Mutational analysis of a nanobody designed against an Oscillospiraceae DUF3127 domain-containing protein

The starting design was a 114-residue nanobody (VHH) that rested all three of its complementarity-determining regions (CDRs) against a DUF3127 domain-containing protein from Oscillospiraceae. All structures and binding changes described here were computational predictions, not experimental observations.

Target sequence, possibly a single domain of the protein: MKVIGFRKSSFKGDDGQTVSGVNLFLTEKCEKGEGQSCDRVYITDQRLTACGYTPKIGDEVKLEYNRYGKCSGVRLAKF

Starting nanobody: QVQLVETGGGLVQPGGSLRLSCTASGFTFDDYVMTWYRQAPGKQRELVAVINDDGTKTNYTDSVRGRFTISRDNTKNMVYLQMNSLKPEDTAVYYCNVENSSSWGQGTQVTVSS

The predicted pose of the binder on its target:
């Protein structure tokens, strides 16, 4: 998936805590149609720090998910 | 609800080692990133080390890289910090925390002095 944008986002969680992270805006080829499909994936700052990824426009990335369905990591697909 | 208890601090000479432990409860432990922070007197709390939910990814602040190792045991709801080659500038209260939590434990004091 290709990173075409990102936006820092903070919000109040259910417990009143501040959740801080990044929305990644991603595209990939639309296999059954024309053009590209788009996704928005939220990842917390702590998860980005753990995987060592700094968002950059144009990066080709792979998303990793945990068993609860959260995006738990982002890594460059090519060096 | 979130409870974090840090242990293992103490007084140690430069070059020595300590292992910190953090016991966590009140949340689904294996769904969250865990972090160690430290705070020296008169300074802001700073990140030391971070470990992802399944323990396969870690990162460190530059001043401790190669000397400190973060680990976790998801069967025991524990996170650890092995601190080797300790220096006087590592003197601080050490805190563990869970991703996006505003809840803090009391911390554990680490003092490195000759």
């Amino acid at each position: 998936m290709k990173v075409i944008g990102f936006r820092k986002s903070s919000f109040k969680g259910d417990d009143g805590q501040t959740v801080s992270g990044v929305n990644l805006f991603l595209t990939e080829k639309c296999e059954k149609g024309e053009g590209q499909s788009c996704d928005r994936v939220y990842i917390t700052d702590q998860r980005l720090t753990a995987c060592g990824y700094t968002p950059k426009i144009g990066d080709e990335v792979k998303l990793e998910y945990n068993r609860y369905g959260k995006c738990s990591g982002v890594r460059l697909a090519k060096f | 609800q979130v409870q974090l208890v840090e242990t293992g601090g103490g007084l140690v000479q430069p070059g020595g080692s300590l292992r910190l432990s953090c016991t966590a409860s009140g949340f689904t432990f294996d769904d969250y990133v865990m972090t160690w922070y430290r705070q020296a007197p008169g300074k802001q709390r700073e990140l030391v080390a971070v470990i992802n939910d399944d323990g396969t990814k870690t990162n460190y602040t530059d001043s401790v890289r190669g000397r400190f190792t973060i680990s976790r045991d998801n069967t025991k709801n524990m996170v650890y910090l092995q601190m080797n080659s300790l220096k006087p500038e590592d003197t601080a209260v050490y805190y563990c925390n869970v991703e996006n939590s505003s809840s803090w434990g009391q911390g554990t004091q680490v003092t490195v002095s000759s």

Residues were numbered sequentially along each chain, not by an antibody scheme. In CDR1, binder T28, D30 and D31 met the target loop bearing N66, R67, Y68 and K70, while binder V33 lay against the helical target residues Q46 and R47. In CDR2, V50 and N59 contacted the target around T49, D53 paired with target R47, and K57 reached target C51 and E64. In CDR3, E99 also paired with target R47, and N100 touched target V19. Each mutant was built on, and compared with, the best design at that point, termed the parent.

The D30L mutation replaced a CDR1 aspartate that formed a salt bridge with target R67 and both hydrogen-bonded to and lay against target Y68. Introducing it lowered the predicted affinity, and it was not kept. The mutant could not be placed reliably on the target, but leucine, which has no charge or hydrogen-bonding group, presumably forfeited the polar interactions.

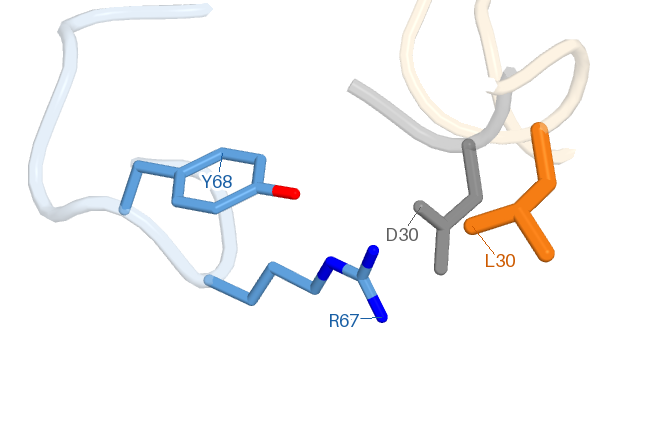
Binder mutation D30L with target R67 and Y68, showing the old side chain in gray, the new one in orange and target residues in blue. Here and below, any dashes link polar atoms that lie close in one sampled model; the text follows the consensus of the predictions, so the two can differ.

In CDR3, N100D converted the amide resting on target V19 into a carboxylate. This variant of the parent was predicted to be a far weaker binder and was discarded. No dependable model of the complex emerged. Because the two side chains are nearly identical in shape, the likely cost was a negative charge beside a nonpolar valine.

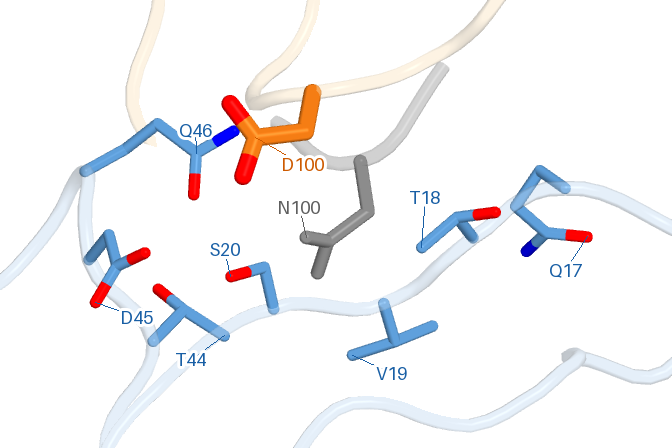
N100D laid onto the parent's pose, with target Q17, T18, V19, S20, T44, D45 and Q46.

The D30E mutation lengthened the acidic side chain facing target R67 and Y68 by one methylene group. The computed verdict was a large loss, and aspartate was retained. The mutant's binding geometry was uncertain, but the result suggested that negative charge alone was insufficient and that the carboxylate had to sit at the distance aspartate provides.

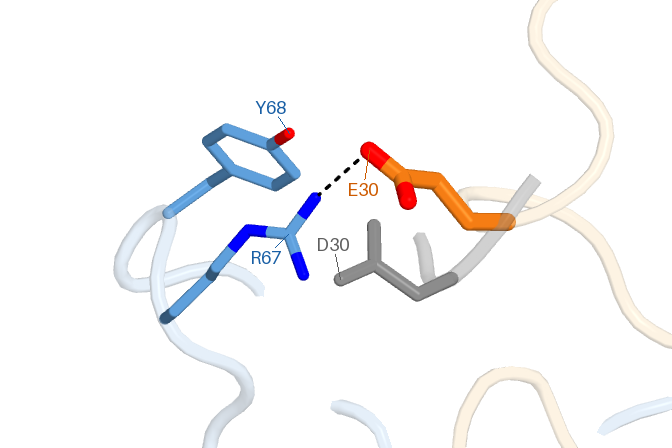
D30E with target R67 and Y68.

Binder Y32, in CDR1, only grazed target R47 and K70, and Y32H gave it a smaller ring. With this mutation in place, the nanobody was expected to bind about as well as before, so the parent stood. H32 remained in marginal contact with target R47, and the neighboring binder D31 gained a salt bridge to that arginine. The tyrosine ring appeared to contribute little.

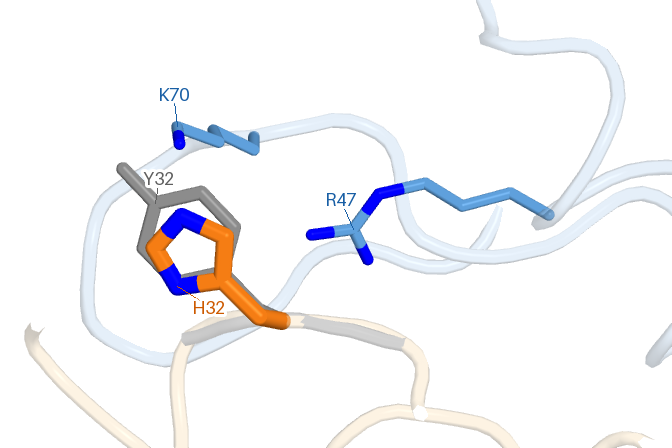
Y32H with target R47 and K70.

The Y32R mutation put a flexible, positively charged side chain at the same position, on the fringe of target R47 and K70. With it introduced, the predicted affinity rose, and this mutant became the parent. R32 itself scarcely reached target R47, while binder D31 again gained a salt bridge to R47. Since Y32H had produced that bridge without benefit, the contacts did not explain the improvement.

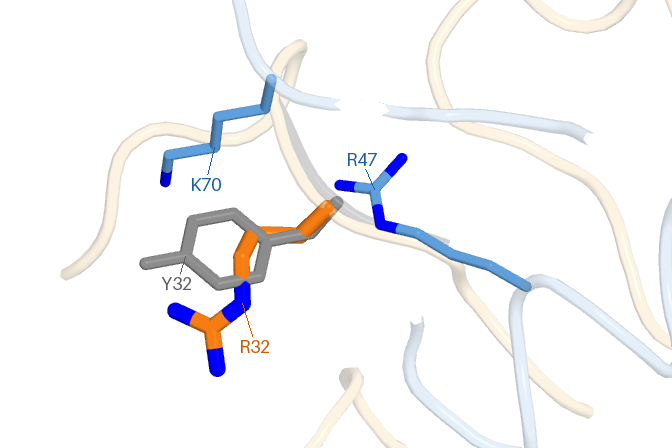
Y32R with target R47 and K70.

The D31G mutation removed a CDR1 side chain that formed salt bridges with target R47 and K70, hydrogen-bonded to N66 and lay against Y68 and K70. Introducing glycine reduced the modelled affinity, and the parent was kept. Of this residue's contacts, only the backbone hydrogen bond to target R47 survived, and binder D30 also lost its packing against target Y68. The aspartate side chain thus seemed to secure CDR1 to this basic surface.

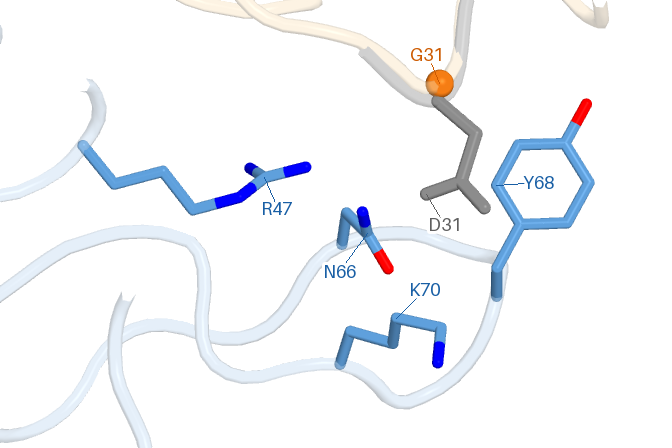
D31G with target R47, N66, Y68 and K70.

In CDR2, N59V replaced an asparagine that hydrogen-bonded to the backbone of target T49. The resulting variant was a weaker predicted binder than the parent and was set aside. V59 touched target A50, but the hydrogen bond was gone and binder V50 lost contact with T49. The new nonpolar contact apparently did not make up for a directional bond to the target's main chain.

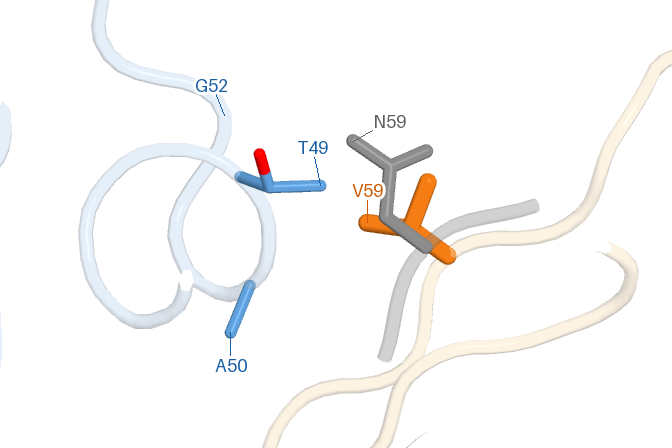
N59V with target T49, A50 and G52.

The D30Y mutation substituted an aromatic ring for the aspartate that engaged target R67 and Y68. It was computed as a loss and was not adopted. Y30 still lay against target Y68 but made neither the salt bridge nor the hydrogen bond. Binder D31 also lost its salt bridge to target R47, its hydrogen bond to N66 and its contact with Y68, as though the ring had unsettled the loop. Together with the leucine and glutamate mutants, this pointed to a need for both the charge and the short reach of aspartate.

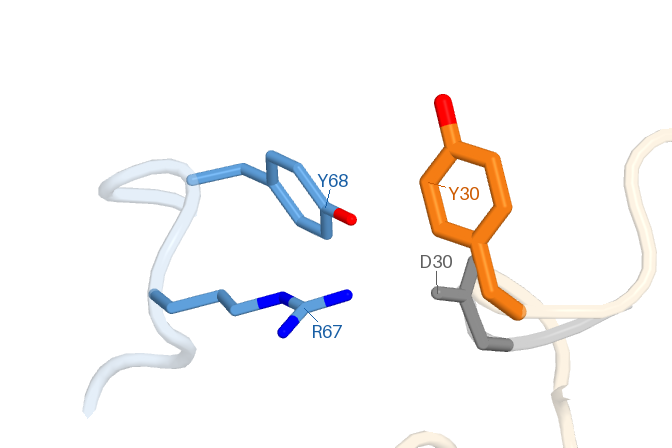
D30Y with target R67 and Y68.

Binder D53, in CDR2, formed a salt bridge with target R47 and a hydrogen bond with N66, and D53E extended it while preserving its charge. With glutamate in place, the nanobody was expected to bind less well, and D53 was retained. E53 made the same interactions, so the contacts alone did not account for the decline. The longer side chain may have paid a price in strain or lost mobility to reach the same partners.

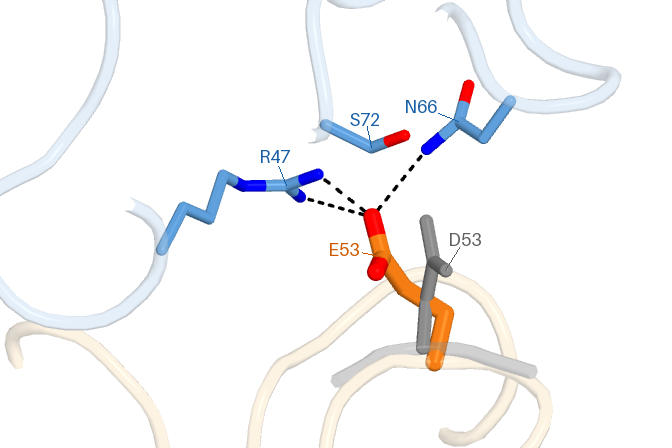
D53E with target R47, N66 and S72.

The D31S mutation placed a small, neutral polar residue where aspartate had engaged target R47, N66, Y68 and K70. With serine introduced, the computed affinity fell, leaving the parent unchanged. S31 kept the backbone hydrogen bond to target R47 and the contact with Y68, but lost the salt bridges, the bond to N66 and the packing against K70. As with glycine, the missing carboxylate was the probable cause.

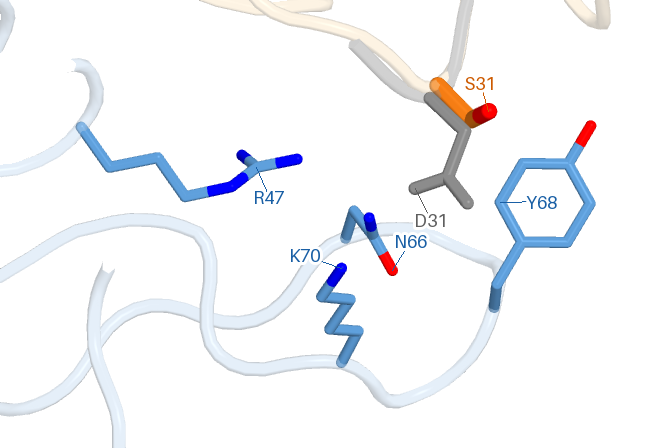
D31S with target R47, N66, Y68 and K70.

In CDR1, V33R exchanged the compact valine lying against target Q46 and R47 for a long, basic residue. Introducing it sharply lowered the predicted affinity, and it was rejected. The mutant had no well-defined placement on the target. Arginine probably crowded the helix and brought a like charge close to target R47.

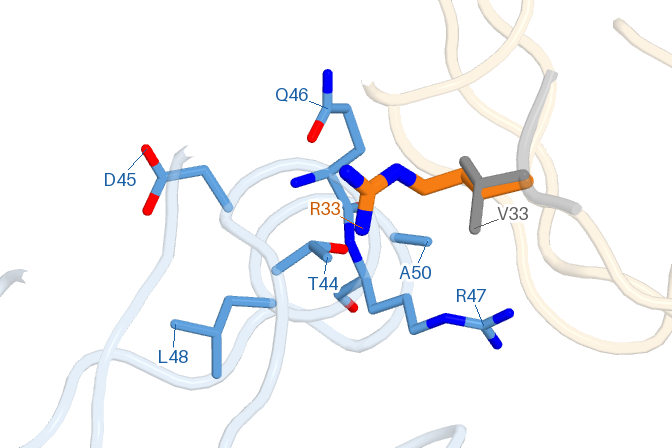
V33R laid onto the parent's pose, with target T44, D45, Q46, R47, L48 and A50.

The V50S mutation made the CDR2 side chain that covered target T49 and A50 smaller and more polar. This variant was modelled as a weaker binder than the parent and was not carried forward. S50 touched target A50 but no longer T49, while binder V33 gained a contact with A50. Serine likely offered too little nonpolar surface for this part of the helix.

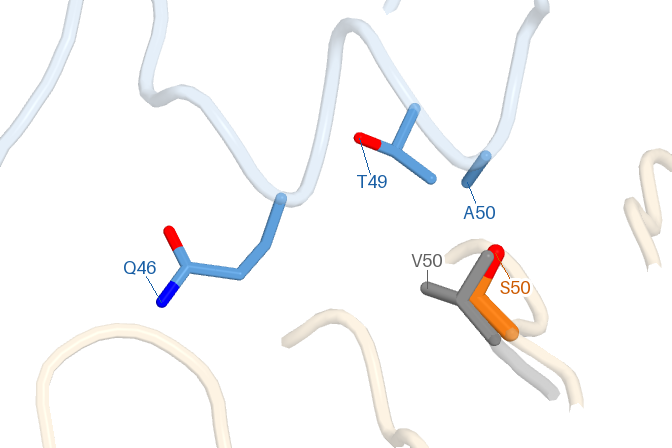
V50S with target Q46, T49 and A50.

The D53R mutation reversed the charge of the binder residue that paired with target R47 and hydrogen-bonded to N66. The prediction was a large loss, and the parent stood. New contacts could not be assigned with confidence, but an attraction to target R47 had presumably become a repulsion. Added length may also have mattered, given that even glutamate was disfavored.

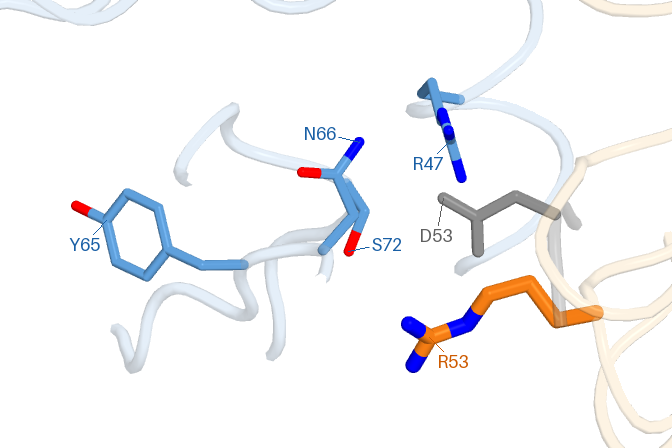
D53R with target R47, Y65, N66 and S72.

The N100V mutation put a nonpolar side chain at the CDR3 position adjoining target V19. With valine in place, predicted binding was about the same, and the parent kept its asparagine. V100 preserved the V19 contact and added a backbone hydrogen bond to target Q17. Elsewhere, binder D31 gained a backbone hydrogen bond to target K70 and lost its salt bridge to R47. The contrast with N100D suggested that this site accepted neutral residues of similar size, polar or not, but disfavored a negative charge.

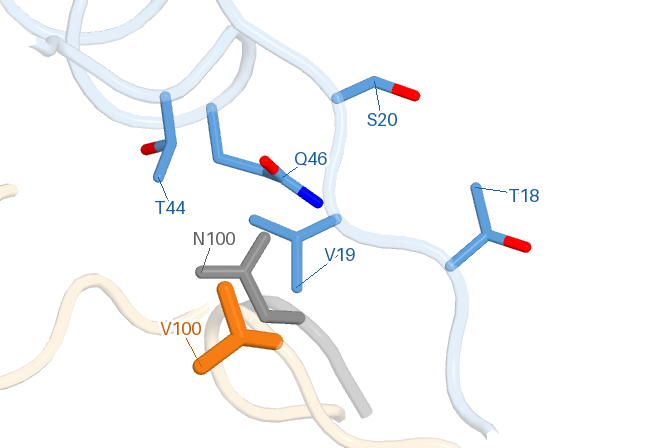
N100V with target T18, V19, S20, T44 and Q46.

The V50H mutation brought an imidazole ring into the space where valine met target T49 and A50. With histidine introduced, the modelled affinity fell steeply, and the mutant was dropped. No trustworthy bound arrangement was obtained. The ring was plausibly too bulky and too polar to sit so close to the helix.

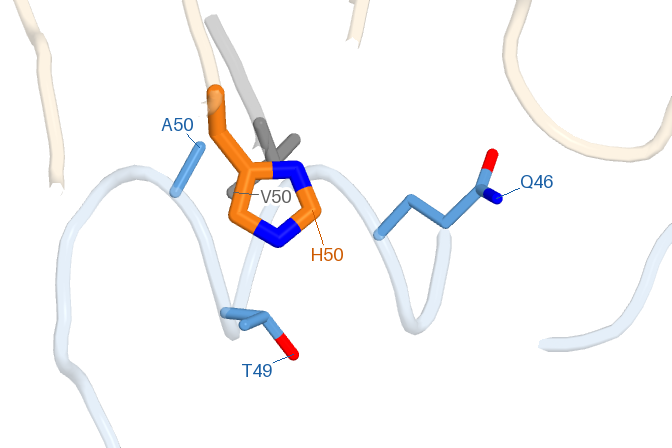
V50H with target Q46, T49 and A50.

In CDR1, T28W replaced a small threonine touching target Y68 with a large aromatic residue. Introducing tryptophan decreased the predicted affinity, so threonine stayed. W28 still contacted target Y68 but found no new partner, and binder D31 lost its packing against target K70. The extra bulk may have shifted how CDR1 sat on the target loop.

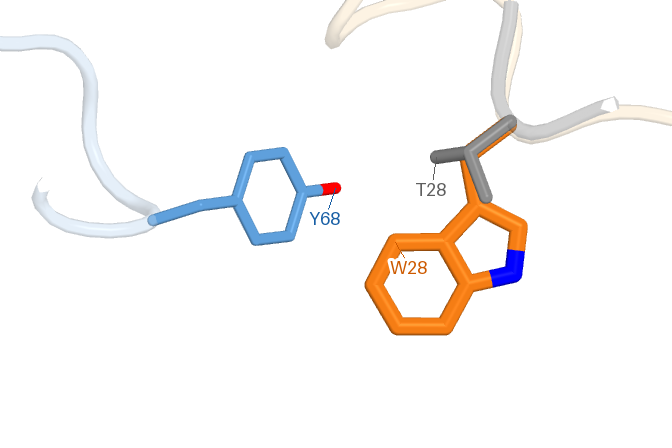
T28W with target Y68.

Binder K57, in CDR2, lay against target C51 and formed a salt bridge with E64, and K57M replaced it with an uncharged side chain of similar length. This variant was predicted to be a stronger binder and became the parent, now carrying Y32R and K57M. M57 gave up the salt bridge, kept the C51 contact and reached G73 and R75 on a target strand. Binder D53 gained a contact with target S72, while binder D31 lost its salt bridge to target R47. Broader packing probably outweighed the lost ion pairs, which can be worth little when the charges would otherwise be well solvated by water.

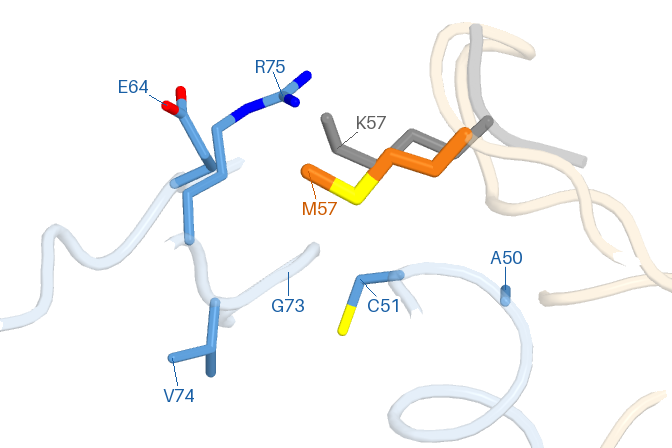
K57M with target A50, C51, E64, G73, V74 and R75.

The V50P mutation replaced the valine against target T49 and A50 with proline, a cyclic residue of similar size. The computed result was a gain, and the mutation was kept. P50 touched the same target residues, and binder D31 lost its packing against target K70, so the contacts offered no clear explanation. Proline may have fitted the helix more closely or restrained the start of CDR2. Unlike serine and histidine, it shared valine's compact, nonpolar character.

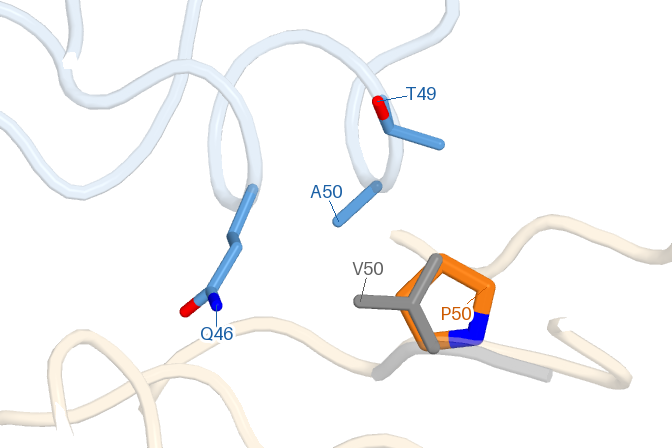
V50P with target Q46, T49 and A50.

The best design overall combined Y32R, V50P and K57M and was predicted to bind far better than the starting nanobody, although its interface was modelled with only moderate confidence. It retained most of the original polar interactions. Its model also showed a hydrogen bond from binder N52 to the backbone of target S72, and backbone hydrogen bonds from binder D31 to target K70 and from binder N100 to target Q17.

Final nanobody: QVQLVETGGGLVQPGGSLRLSCTASGFTFDDRVMTWYRQAPGKQRELVAPINDDGTMTNYTDSVRGRFTISRDNTKNMVYLQMNSLKPEDTAVYYCNVENSSSWGQGTQVTVSS

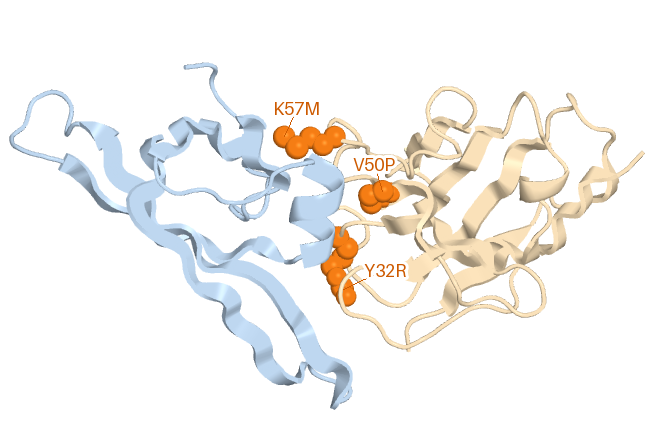
The whole final complex, with the target in pale blue, the binder in pale orange and the side chains changed by Y32R, V50P and K57M as orange spheres.

Taken together, the predictions favored a binder that met the target's basic residues R47, R67 and K70 with short acidic side chains. Aspartate at binder positions 30, 31 and 53 outperformed every replacement tried, including glutamate at 30 and 53. Binder E99 also paired with target R47 but was not varied. Along the target helix, the preference was for compact nonpolar residues, valine at binder position 33 and proline at 50, with asparagine at 59 to bond to the target backbone. Methionine was favored over lysine at 57, facing target C51, G73 and R75, and arginine was favored at the peripheral position 32 for reasons that remained unclear. The predictions argued most strongly against arginine at 33 or 53, histidine at 50, glutamate at 30 and aspartate at 100, where neutral asparagine and valine served about equally. They also disfavored serine at 50 and large aromatic residues at 28 or 30, beside target Y68.